# Substitutions at a nanobody's interface with a metallopeptidase

The target was a bacterial metallopeptidase family protein, or possibly one domain of it.

Target sequence: MKVDEILEFFRDVIDKTISNLPKDLKDKIQNLEFIILDYPTEDFLESNGLKNQTLLGLYVGVPLNKRGANYNWVLPDRIYIFMQPIIYFANLERIPVEEKIRKVVLHEIGHYFGMGEDDLRLPCCLT

Starting nanobody, numbered sequentially along the chain: QVQLVESGGGSVQAGGSLRLSCAASGNIGSFLVMGWFRQGPGKEREGVASIYILDGGTYYTDSVKGRFTISQDNAKNTIYLQMNSLKPEDTAMYFCAGRTPSGGGSVPLGGFQYWGRGTQVTVSS

All structures and binding effects here were computed rather than measured, and may be mistaken.

## The loops and the surface around target V60 and R78

The first candidate combined G104S and G110L in CDR3, and predicted binding was essentially unchanged. The glycines had grazed target K66 and W73, respectively, and neither replacement found a lasting partner. Binder V107 gained a contact with target K66, but the starting design was kept.

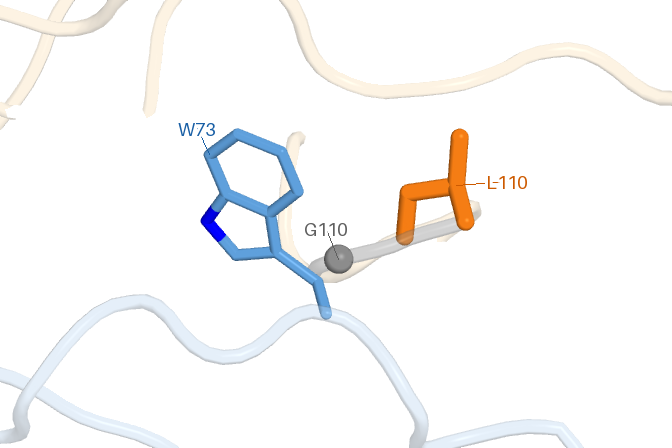
G110L near target W73, with the old residue in gray, the new one in orange and the target in blue. Here and below, any dashes link polar atoms that lie close in one sampled model; the text counts only contacts that most of the models share.

Y52T in CDR2 with S102G in CDR3 ranked far worse than the start. Binder Y52 had rested against target V60 and R78 and hydrogen-bonded to the backbone of P76, whereas binder S102 had no regular partner. The candidate could not be placed reliably, but losing the ring seemed the likelier cause.

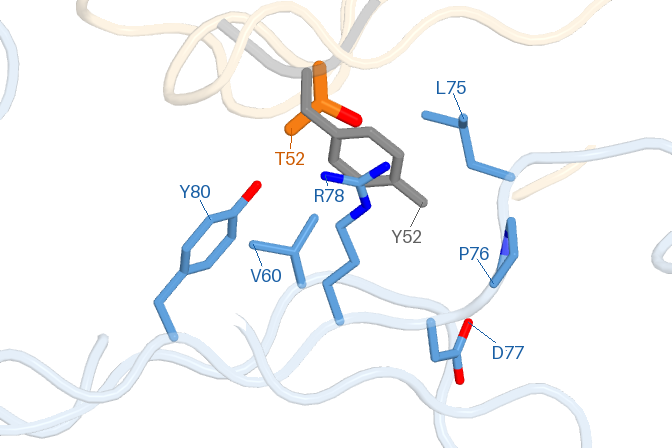
Y52T among target V60, P76 and R78.

G29P in CDR1, paired with G104S, scored about level with the start. The glycines' faint contacts, with target F44, S47 and N48 for the first and K66 for the second, disappeared, while binder S30 gained a hydrogen bond to target N48. Neither substitution was kept.

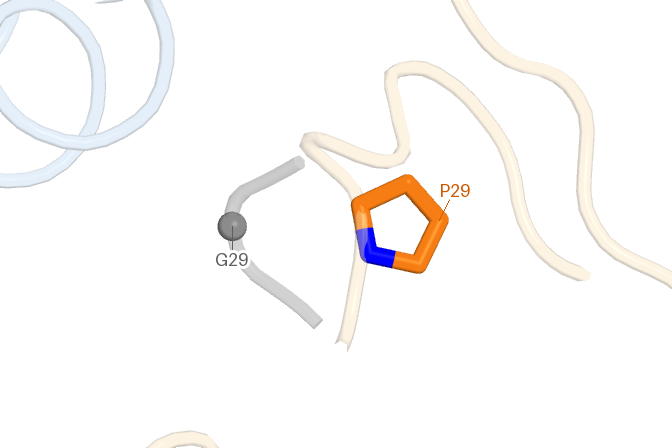
G29P, with the old binder laid onto the new pose.

Combining L32Q in CDR1 with D55I in CDR2 gave a far poorer predicted binder, with no dependable pose. Binder L32 had made hydrophobic contact with target F44 and V60. Binder D55 had lain against target I35 and Y80, with a hydrogen bond to Y80 and a salt bridge to R78. Isoleucine's side chain can form neither polar bond, which may have contributed.

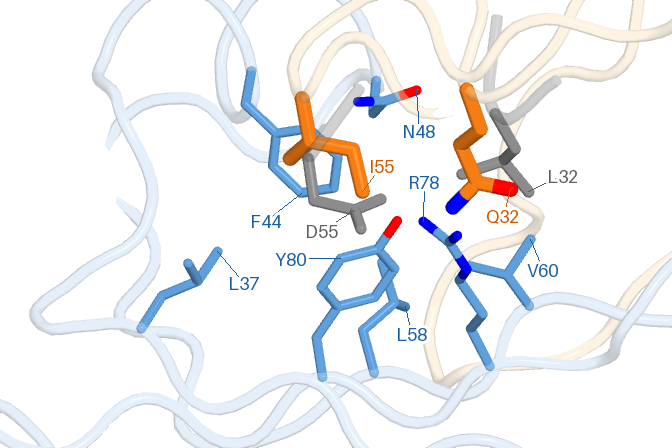
D55I and L32Q with target F44, V60, R78 and Y80.

Predicted binding was also greatly reduced by Y52L with L54V. These CDR2 substitutions removed the ring beside target V60 and R78 and shortened the leucine that had met target F44 and Y80. No convincing complex emerged, suggesting that hydrophobic character without the same shape and reach was insufficient.

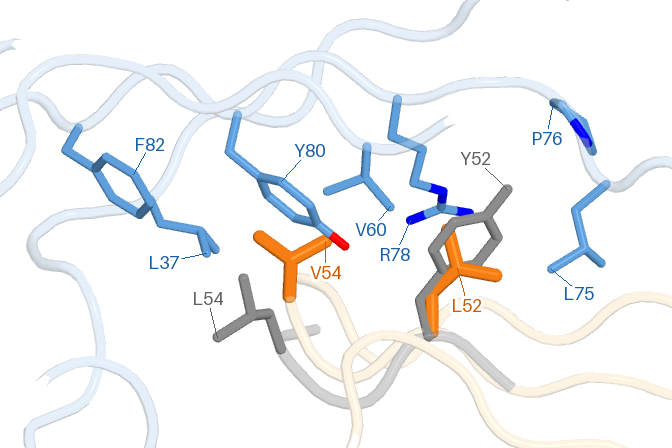
Y52L and L54V laid onto the earlier pose, near target V60, R78 and Y80.

## Target D43, N70 and the F44 and Y80 patch

N27K in CDR1 and P108L in CDR3 together ranked better than the start. Where the asparagine had only brushed target D43 and S47, the longer, positively charged lysine formed a salt bridge with D43. The leucine reached target N70, whereas the proline had lacked a stable contact. Both were carried forward in the best design so far.

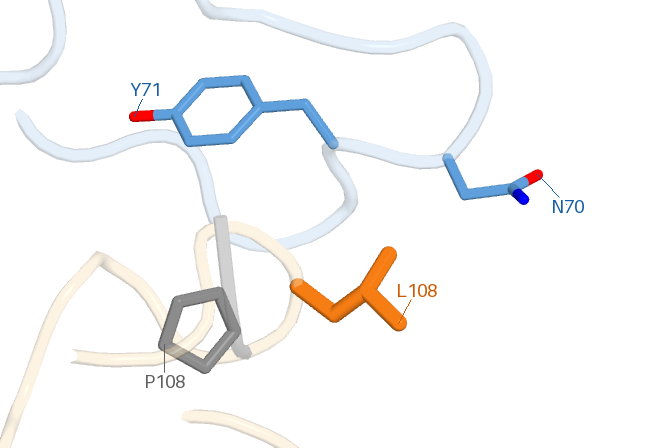
P108L beside target N70 and Y71.

The next candidate, L54Y with R99S, scored far below that design. Binder L54 had fitted against target F44 and Y80, and R99 in CDR3 had touched target G61 and hydrogen-bonded to its backbone. Tyrosine may have been too bulky, or serine too short, but the pose was too uncertain to tell.

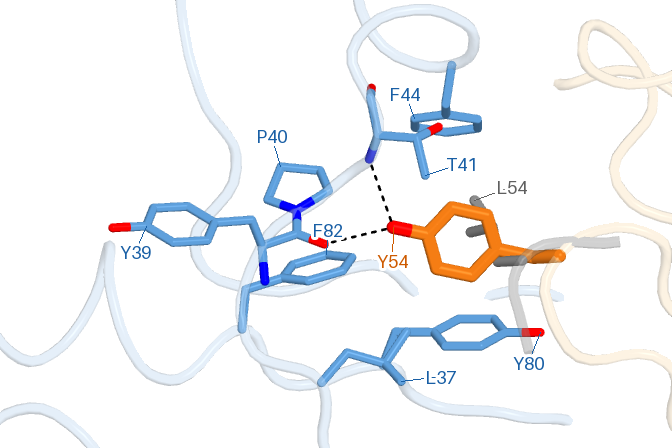
L54Y among target L37, F44, Y80 and F82.

L32W with the CDR2 substitution G57D ranked far worse than the best design so far. Tryptophan retained the contacts with target F44 and V60 and added target L58 and Y59, while the new aspartate formed a salt bridge with target R78, which the glycine had only skimmed. Binder D55 lost its contact with target I35, but otherwise the contacts did little to explain the drop.

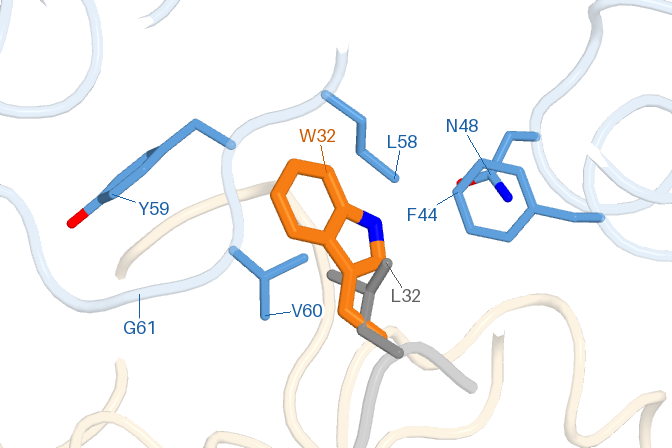
L32W against target F44, L58, Y59 and V60.

G29Y plus D55W made a much poorer predicted binder, whose position on the target was unresolved. The glycine had merely grazed target D43 and F44. The aspartate had more to lose, and exchanging its bonds to target R78 and Y80 for a large neutral ring was a plausible cause.

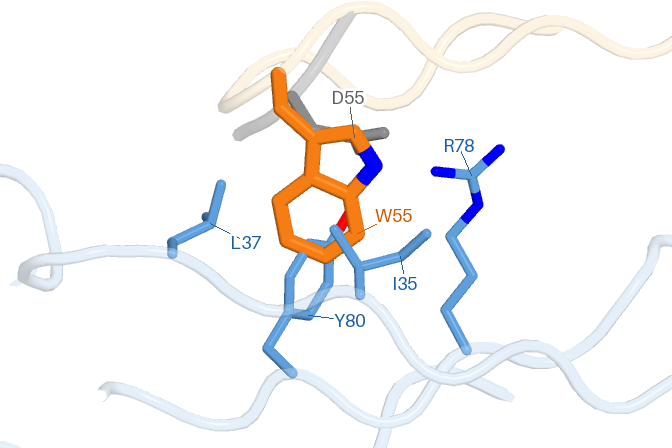
D55W laid onto the earlier pose, beside target I35, R78 and Y80.

With G29R and Y52H, predicted binding was sharply reduced. Arginine engaged target D43 and F44 as faintly as glycine had. Histidine stayed against target R78 but lost the tyrosine's contact with target V60 and its hydrogen bond to P76, so a smaller, more polar ring may have suited this site poorly.

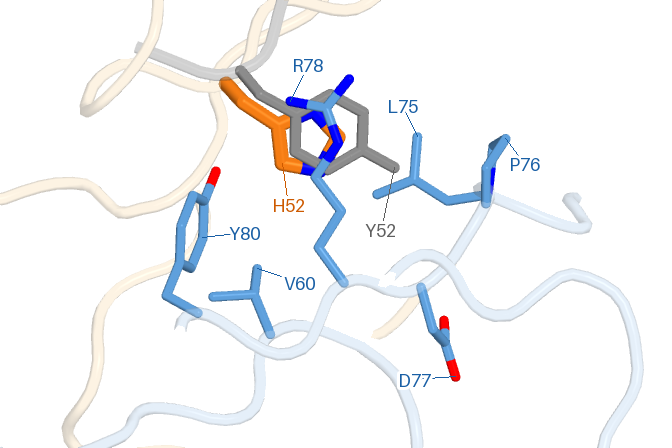
Y52H near target V60, P76 and R78.

A candidate carrying D55M, G57P and F112G scored far below the best design so far and could not be placed with confidence. It removed the charge facing target R78, put a rigid proline close to that same arginine, and stripped CDR3 of a ring that had rested on target L75. Any of these could have hurt.

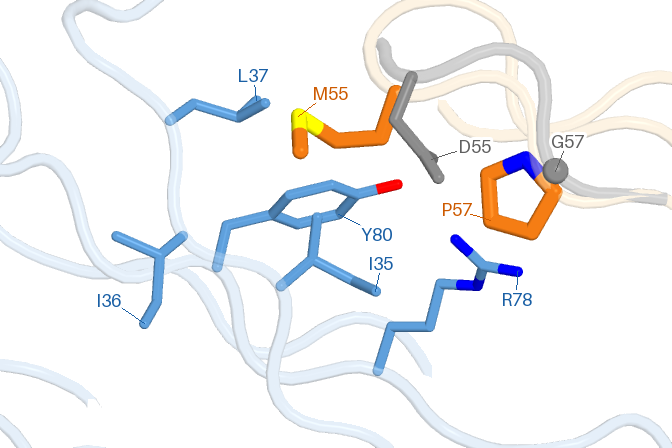
D55M and G57P laid onto the earlier pose, with target I35, R78 and Y80.

K27Y, D55I and P101S together likewise ranked far worse. They eliminated the charges that had paired with target D43 and R78, along with a CDR3 proline that had lain against target F44 and N48. There was no trustworthy pose, and the effects could not be separated.

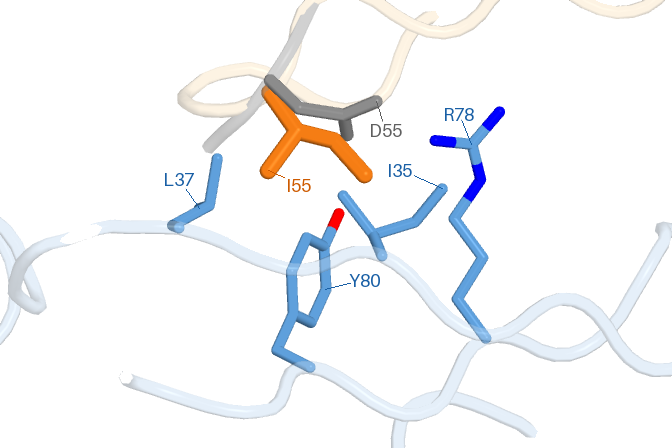
D55I laid onto the earlier pose, near target I35, R78 and Y80.

## CDR2 at target L75, CDR1 at target D43 and F44

S50A with Y52F, both in CDR2, produced a better predicted binder. Alanine settled against target L75, where serine had only skirted W73 and L75. Phenylalanine held on to target V60 and R78 without the hydrogen bond to P76. The hydroxyl groups thus appeared dispensable on this largely hydrophobic surface, and both substitutions joined the best design so far.

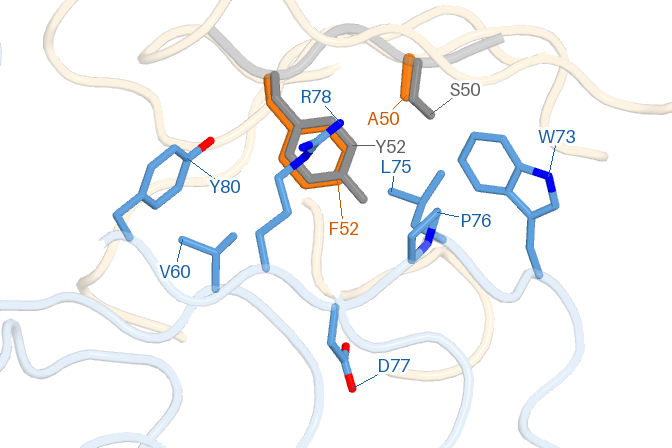
Y52F and S50A with target V60, W73, L75 and R78.

The reversion K27N, together with G104S, ranked worse than this updated design. The salt bridge to target D43 gave way to a glancing contact, while binder position 104 remained unengaged. The pose also moved, separating binder F52, R99 and P101 from target V60, G61 and F44, respectively. The result was consistent with a useful role for the lysine's charge.

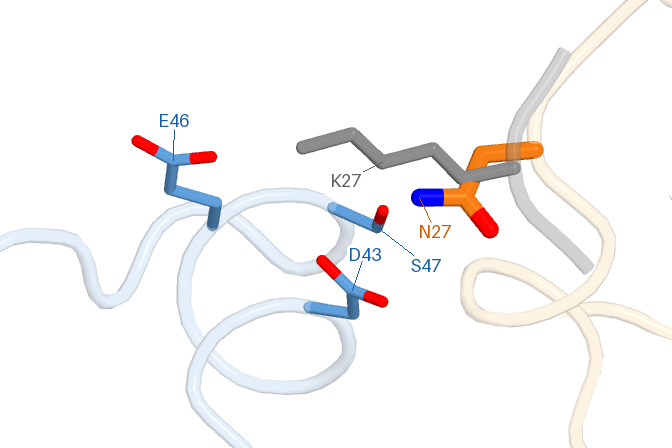
K27N beside target D43, E46 and S47.

L32D with S102A left predicted binding about the same, and neither was kept. Aspartate still touched target V60 but not F44, and alanine lost the serine's slight contacts with target L120 and R121. Binder A50 gained target W73, while binder F52 and R99 let go of target V60 and G61. Position 32 apparently did not have to be hydrophobic.

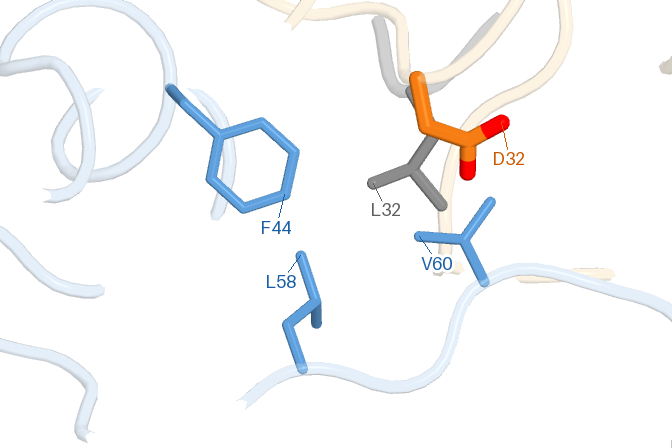
L32D near target F44, L58 and V60.

## CDR3 and the target strand from L58 to G61

D55S with L108I scored far below the best design so far. In a shifted pose, binder residue 108 left target N70 for F44, L58 and V60 and made backbone hydrogen bonds with target Y59 and G61. The binder's own Y59 traded target W73 for E33 and R78. Serine could still hydrogen-bond to target R78, but the loss of the salt bridge and the contacts with target I35 and Y80 may have outweighed these gains.

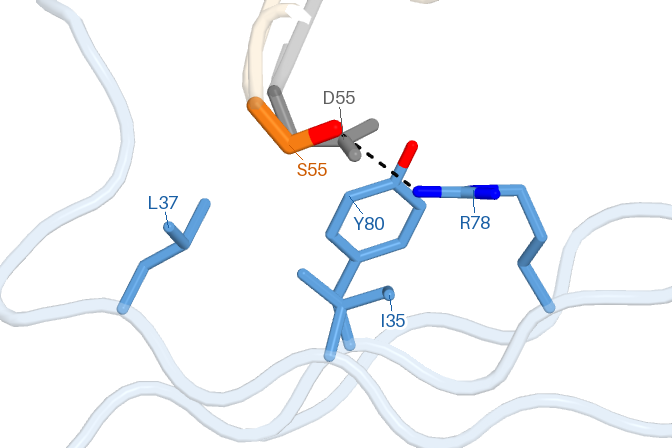
D55S with target I35, L37, R78 and Y80.

G29Q, G104S and G110L together improved predicted binding and were all kept. The pose shifted, with glutamine now resting on target D43 and the serine still lacking a partner. Unlike the glycine before it, binder L110 nestled against target V60, G61 and L75 and paired its backbone with G61. Binder F52 exchanged target V60 for L75, and binder L54 gained target L37. G104S and G110L had made no difference in the first candidate, so the benefit presumably depended on G29Q, the substitutions kept in between, or both.

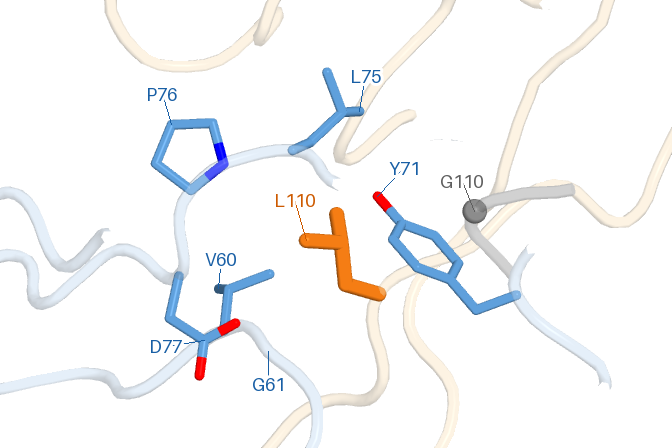
G110L near target V60, G61 and L75, with the old binder laid onto the new pose.

## The whole interface

That candidate was the best overall, carrying N27K, G29Q, S50A, Y52F, G104S, P108L and G110L. It ranked far better than the start, although its interface was predicted with only moderate confidence.

Final sequence: QVQLVESGGGSVQAGGSLRLSCAASGKIQSFLVMGWFRQGPGKEREGVAAIFILDGGTYYTDSVKGRFTISQDNAKNTIYLQMNSLKPEDTAMYFCAGRTPSGSGSVLLLGFQYWGRGTQVTVSS

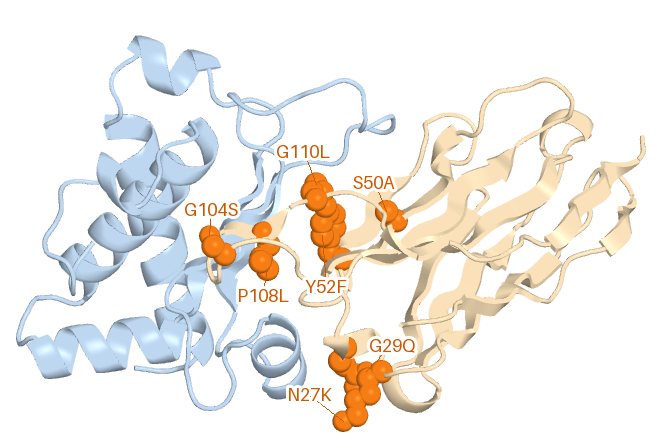
The final complex, with the target in pale blue, the binder in pale orange and side chains that differ from the start as orange spheres.

The predictions most consistently favored a particular CDR2: aspartate at 55 to bond with target R78 and Y80, a six-membered aromatic ring at 52 against target R78, and leucine at 54 among target L37, F44, Y80 and F82. Phenylalanine at 52 did well alongside a small, nonpolar alanine at 50 facing target W73 and L75.

In CDR1, they favored lysine at 27 opposite target D43, with glutamine at 29 beside it, while position 32 tolerated aspartate. In CDR3, the preferred design had leucines at 108 and 110, which in the final pose covered target F44, L58, V60 and L75 and hydrogen-bonded to the target strand through their backbones.

Because substitutions always came in groups, these individual preferences remained inferences. The clearest thing to avoid was replacing binder D55, since every candidate that did so ranked far worse. The predictions also disfavored candidates with threonine, leucine or histidine at 52, valine or tyrosine at 54, or loss of the lysine at 27, and extra contacts alone did not ensure a better predicted binder.